A methionine on one of the target's helices lay at the centre of the site, where side chains from two binder helices converged on it. The target was a STAS/SEC14 domain-containing protein from Tamlana, possibly a single domain of it, and the binder was a three-helix minibinder of 73 residues. All structures were computed, and the effect of each swap came from comparing modelled interfaces, with nothing measured experimentally.

Target sequence: MKFEDSSIYKELNPEKLVLPFGEFYLTDKFIVAEIYDGEHVDWSKIELLLTKIESFYKKNTKLAYISHRINDYSVNPQIWSHWENTFDFIVASAIVIYKSTTLMNASIEKVFANKSLKRCRSLEEGINWVNNLKEFA

Starting binder: NDEEEDNKLWKGFSPDQKAYLRYLKRRIFSLLREYERLQKSKEADAEARMAIVKAQIYYYWQLYWQYFQKLKQ

On the target, this residue, Met104, belonged to a largely nonpolar strip that continued through Ile108, Val111 and Phe112. Lys99, Ser100 and Thr101 formed a polar end, and His40 and the stretch from Asp72 to Gln78 lined one flank. The binder's first helix met the polar end, its second followed the strip, and its third bridged strip and flank. Each candidate was made from, and compared with, the best design so far, called the reference.

The first candidate, F29T/W61Y, was predicted to impair binding. Binder Phe29 had rested against the target's Met104, whereas threonine found no steady partner. Tyr61 donated a hydrogen bond to the backbone of target Val75 and still reached Pro77 and Ile108, but gave up the tryptophan's contacts with His40 and Asn76. Reduced aromatic coverage was a plausible cause, though neither swap could be blamed separately.

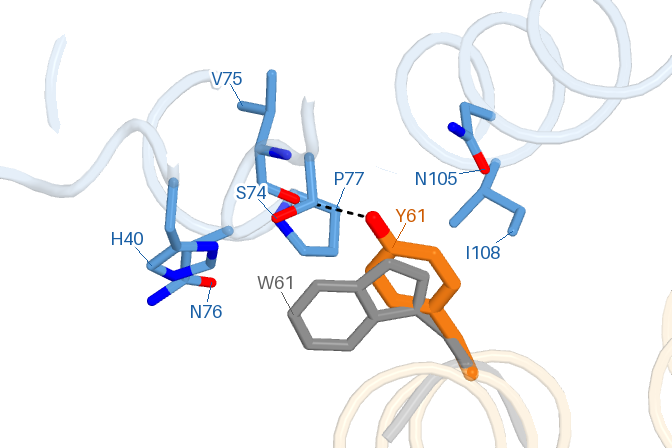
W61Y beside target His40, Val75, Asn76, Pro77 and Ile108, with the old side chain in gray, the new one in orange and target residues in blue. Here and below, any dashes link polar atoms that lie close in one sampled model; the text counts only contacts that most of the models share.

Y35D was expected to hurt. Both the tyrosine and the aspartate touched the target's Val111 from the second helix, so the difference probably lay in chemistry: a carboxylate is costly to strip of water, and a valine offers it nothing in return.

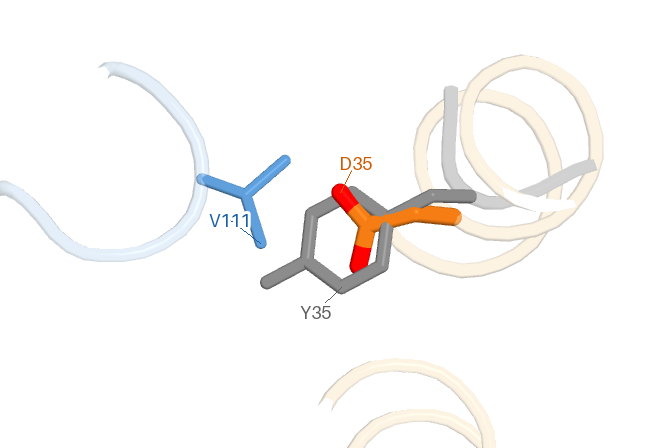
Y35D next to target Val111.

With E5D/K8A, the modelled interface improved, and this candidate became the reference. The shorter Asp5 stayed against the target's Lys99 but lacked the glutamate's hydrogen bond to the Ser100 backbone. Position 8 had no steady contact before or after, while binder Lys25 gained close contact with target Thr101. The first helix may have settled more favorably, helped by alanine's helical preference, but the credit belonged to the pair.

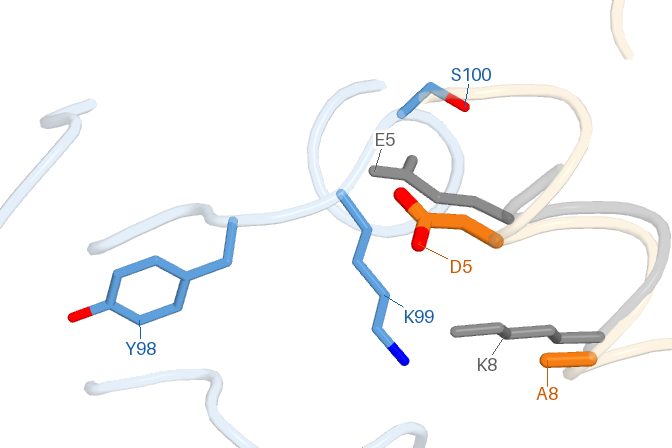
E5D/K8A with target Tyr98, Lys99 and Ser100.

L9Y/Y64W brought a predicted loss. Tyr9 added the target's Lys99 to the leucine's partners, Asp72 and Thr101, and Trp64 on the third helix reached Thr101 as well as Met104. Binder Lys25, however, no longer nestled against Thr101, suggesting that the larger rings crowded that threonine.

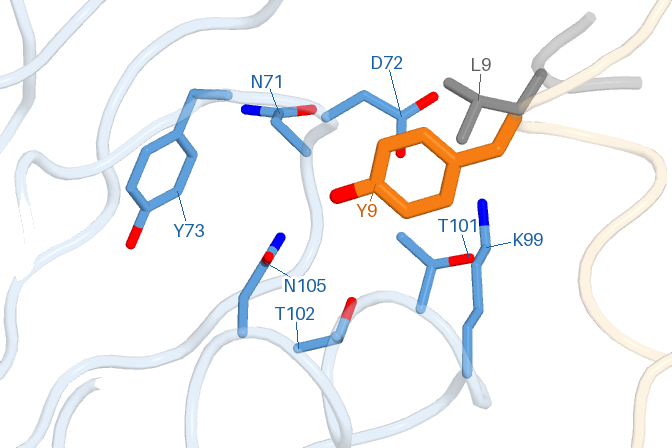
L9Y among target Asp72, Lys99, Thr101 and their neighbours.

K54E was predicted to impair binding severely. Glutamate lay against the target's Val111 and Phe112 from the third helix just as lysine had, so the contacts did not explain the result. Lysine's longer hydrocarbon stem may have suited this nonpolar patch, and its positive charge may have been better placed beside an aromatic ring.

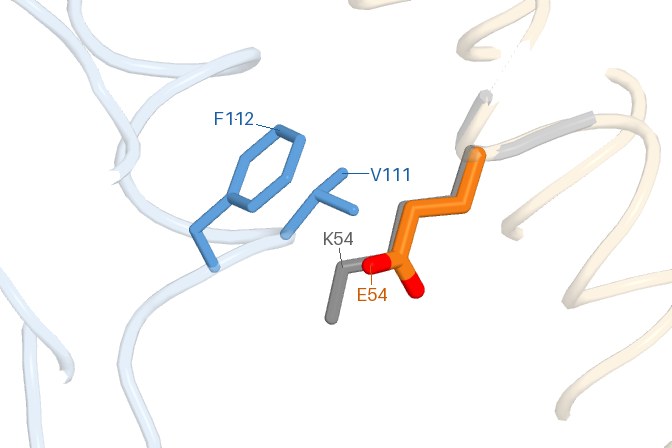
K54E beside target Val111 and Phe112.

N1S left predicted binding essentially unchanged, and the reference was retained. Neither side chain at the binder's amino terminus engaged the target steadily.

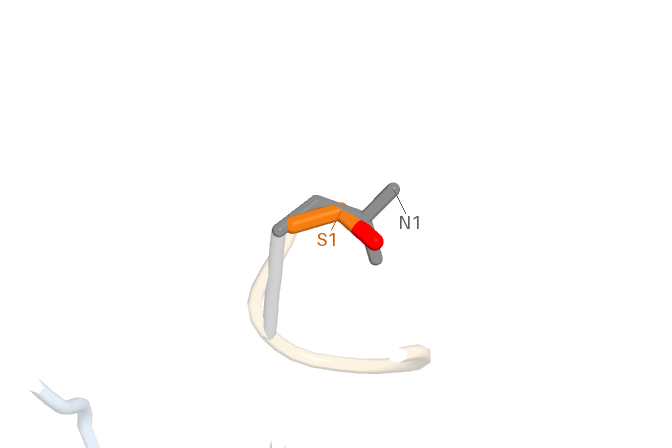
N1S, with no target residue near enough to be drawn.

The modelled interface deteriorated sharply with L9W/K54M. Trp9 extended to the target's Lys99, as tyrosine had, and Met54 preserved the contacts with Val111 and Phe112. Elsewhere, binder Asp5 gained a hydrogen bond to the target's Ser100 backbone, and binder Phe29 parted from target Leu103. Bulk at position 9, the missing charge at 54, or both could have been responsible.

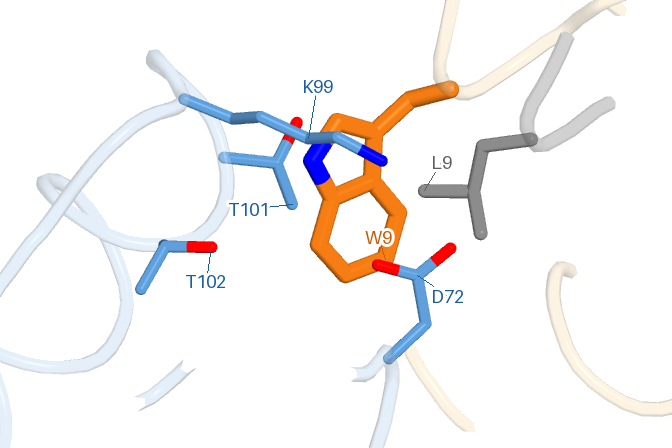
L9W with target Asp72, Lys99, Thr101 and Thr102.

Y58W/Y64W was expected to hurt. On the third helix, Trp58 covered the same target residues as the tyrosine, Pro77, Gln78 and Phe112, but without the hydrogen bond to Gln78. Trp64 again spread onto target Thr101. The lost bond offered one explanation, although Trp64 had also featured in an earlier unfavorable pair.

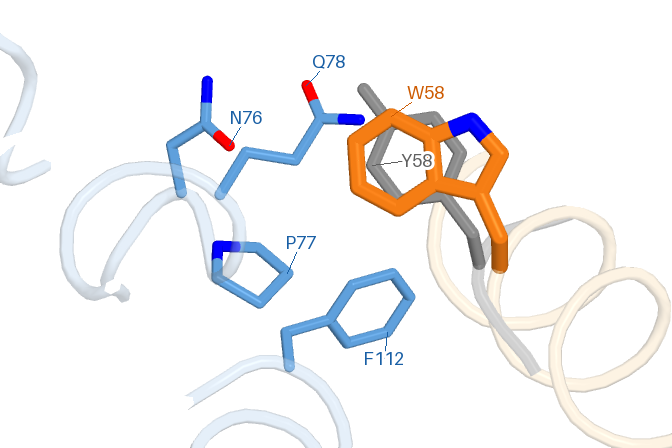
Y58W against target Asn76, Pro77, Gln78 and Phe112.

A large predicted loss followed D5M. Methionine still touched the target's Lys99 but could offer it no opposite charge. Binder Lys25 also lost its hold on target Thr101, hydrogen bond included, and Phe29 drew away from target Leu103. The aspartate therefore seemed to help position the binder well beyond its own contact.

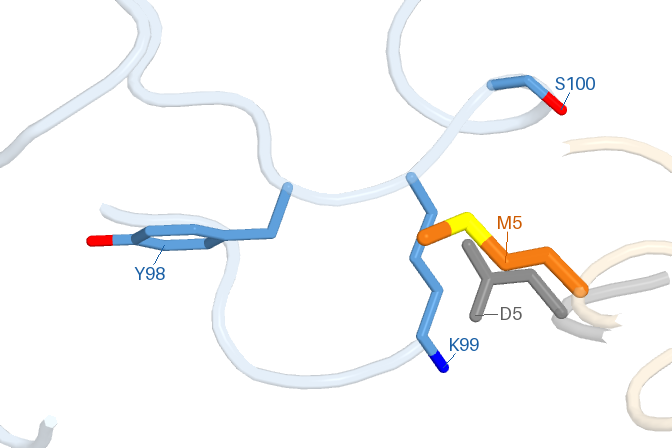
D5M near target Tyr98, Lys99 and Ser100.

I28T/Y58E was predicted to weaken binding greatly. On the second helix, Ile28 had spanned the target's Met104 and Ile108, but threonine reached only Ile108. Glu58 kept target Phe112 while relinquishing Pro77 and Gln78. At the polar end, binder Leu9 disengaged and Lys25 lost its hydrogen bond to target Ser100. Both swaps put smaller, more polar groups on nonpolar surface, which probably loosened the whole arrangement.

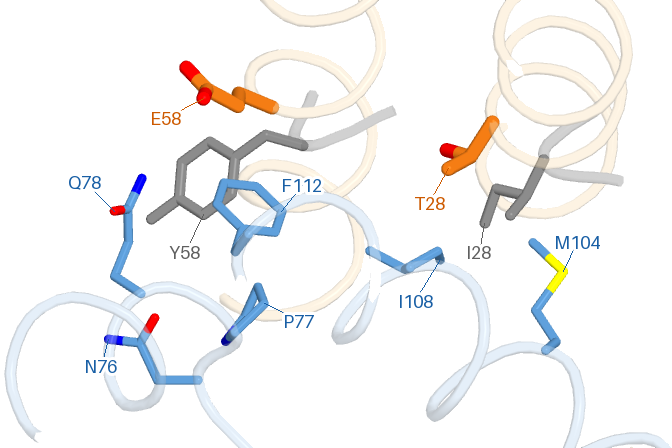
I28T/Y58E with target Pro77, Gln78, Met104, Ile108 and Phe112.

Under D2E/D5L, the modelled interface deteriorated markedly. Glu2 remained beside the target's Ser100, and Leu5 touched both Lys99 and Ser100. New hydrogen bonds ran from binder Asp6 to target Ser100 and from binder Trp65 to target Ser74, yet Lys25 lost its grip on Thr101, echoing the effect of methionine at position 5.

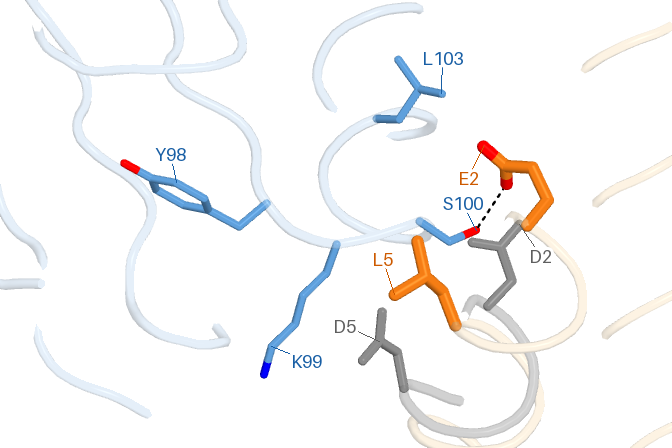
D2E/D5L near target Tyr98, Lys99, Ser100 and Leu103.

D2E alone made no appreciable difference to predicted binding and was not carried forward. The longer acid added a hydrogen bond to the target's Ser100, while binder Lys25 sat less snugly against target Thr101. This neutral result pointed to Leu5 as the main liability in the preceding pair.

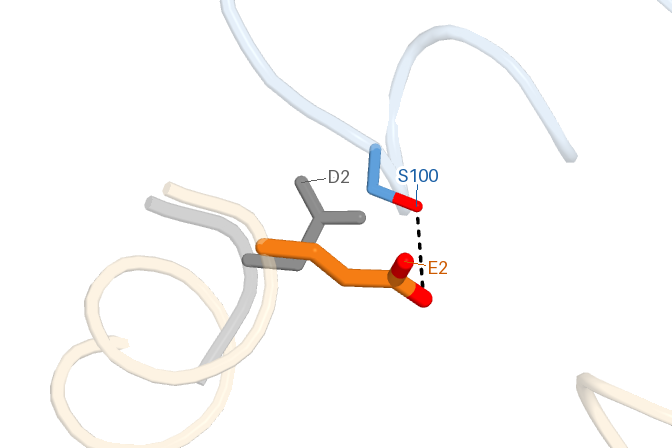
D2E next to target Ser100.

K25Q was expected to hurt badly. From the second helix, the lysine had lain along the target's Met104 and hydrogen-bonded to Ser100 and Thr101. The shorter, neutral glutamine kept only Met104. Binder Leu9 also left target Asp72 and Thr101, and Phe29 left Leu103, suggesting that the lysine anchored this whole end of the interface.

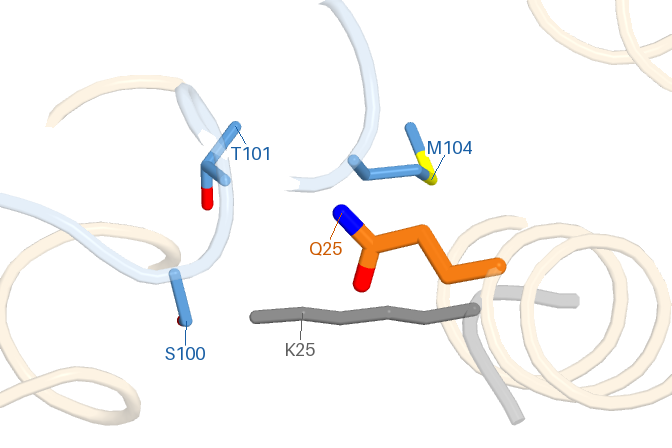
K25Q with target Ser100, Thr101 and Met104.

W65H produced a predicted gain and was adopted into the reference. Late in the third helix, the tryptophan had leaned on the target's Ser74, whereas histidine met His40 instead. A smaller, more polar ring may have been better suited to this polar loop region at the edge of the site.

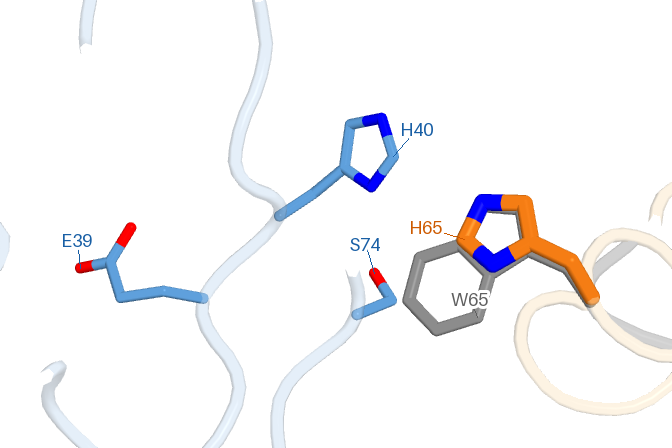
W65H among target Glu39, His40 and Ser74.

D5V was predicted to impair binding substantially. Valine only grazed the target's Lys99 and Ser100, and binder Lys25 again lost its hydrogen bond to target Thr101, along with its close fit to that residue and Ser100. Since long and short nonpolar side chains had fared alike, loss of the acidic group was the likeliest common cause.

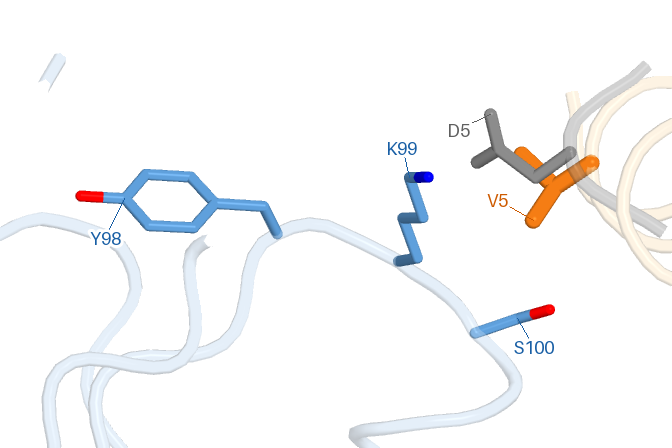
D5V near target Tyr98, Lys99 and Ser100.

For L32F/Y58F, the predicted loss was large, and the binder could not be placed on the target with confidence. Leu32 had fitted against the target's Ser107 and Ile108 from the second helix, where a phenyl ring may have been too bulky. Phe58 lacked the hydroxyl available to target Gln78. Without a reliable structure, both explanations remained conjecture.

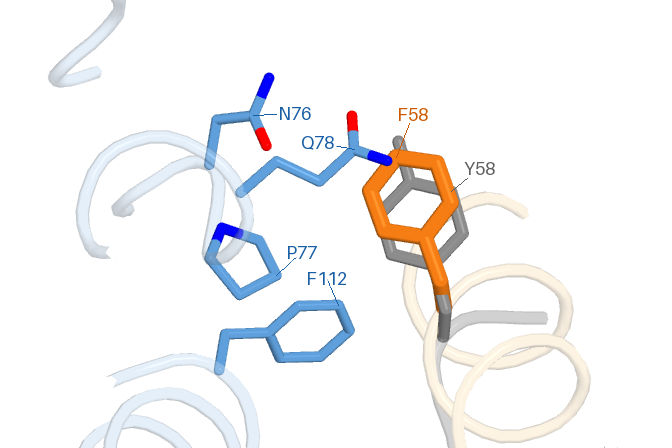
Y58F with target Asn76, Pro77, Gln78 and Phe112.

The modelled interface deteriorated with D5E/K54Q. Glu5 recovered its hydrogen bond to the target's Ser100 backbone, and Gln54 formed one to the Val111 backbone while still touching Val111 and Phe112. Binder Lys25 eased away from target Thr101. The added bonds did not secure a better outcome, perhaps because the shorter acid at 5 or the positive charge at 54 mattered more.

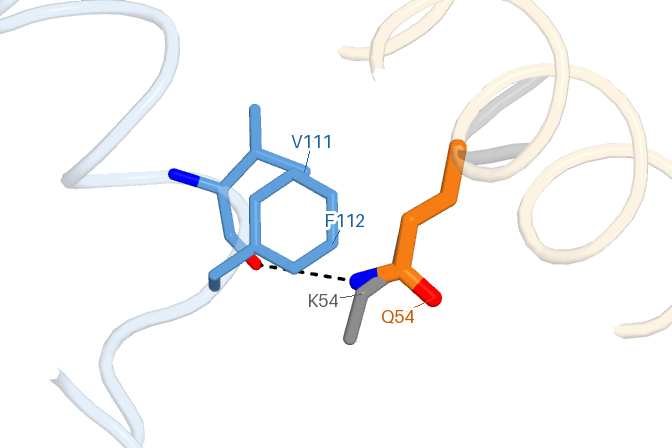
K54Q beside target Val111 and Phe112.

Q69N was neutral for predicted binding, so the reference stood. Near the end of the third helix, glutamine had only brushed the target's Ser74, and asparagine made no lasting contact, so little was at stake.

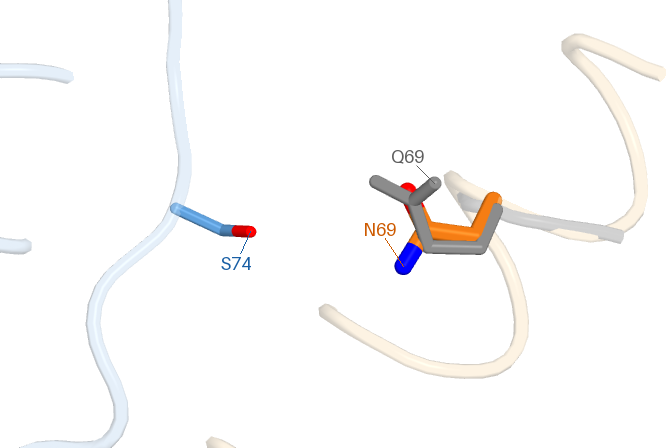
Q69N near target Ser74.

The best design overall carried E5D/K8A/W65H. It was predicted to bind far better than the starting design, and its interface was modelled with confidence.

Final binder: NDEEDDNALWKGFSPDQKAYLRYLKRRIFSLLREYERLQKSKEADAEARMAIVKAQIYYYWQLYHQYFQKLKQ

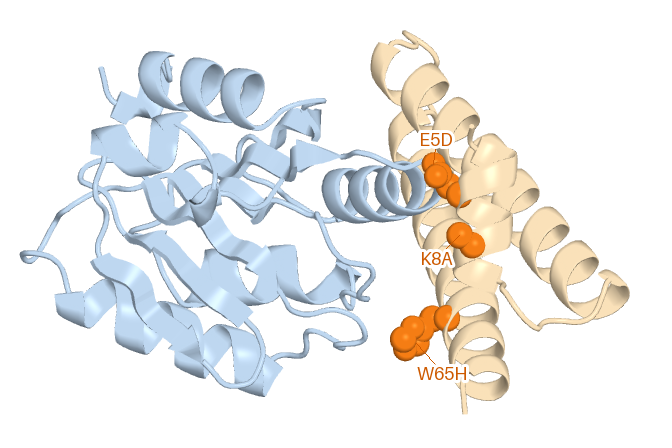
The final complex, with the target in pale blue, the binder in pale orange and the side chains that differ from the start as orange spheres.

At the target's polar end, the predictions favored an acid at binder position 5 beside Lys99, preferably aspartate, which was adopted together with Ala8. They also favored lysine at 25, long enough to lie along Met104 and bond to Ser100 and Thr101. Nonpolar residues at 5 and glutamine at 25 brought large predicted losses, whereas the swaps at 1, 2 and 69 mattered little.

Along the target's nonpolar strip, the favored design placed Ile28, Phe29, Leu32, Ile57 and Tyr64 over Met104 and Ile108, with Tyr35 and Lys54 at the Val111 end, where an acid at either position was unfavorable. On the flank, it used Tyr58 to cover target Pro77 and bond to Gln78, Trp61 to bridge Pro77 and Ile108, and the smaller His65 against His40. Though tested only in pairs, larger rings at 9, 32, 58 and 64 and smaller polar residues at 28, 29, 58 and 61 appeared best avoided. Throughout, matching size and charge to the local surface seemed to count for more in the predictions than adding contacts.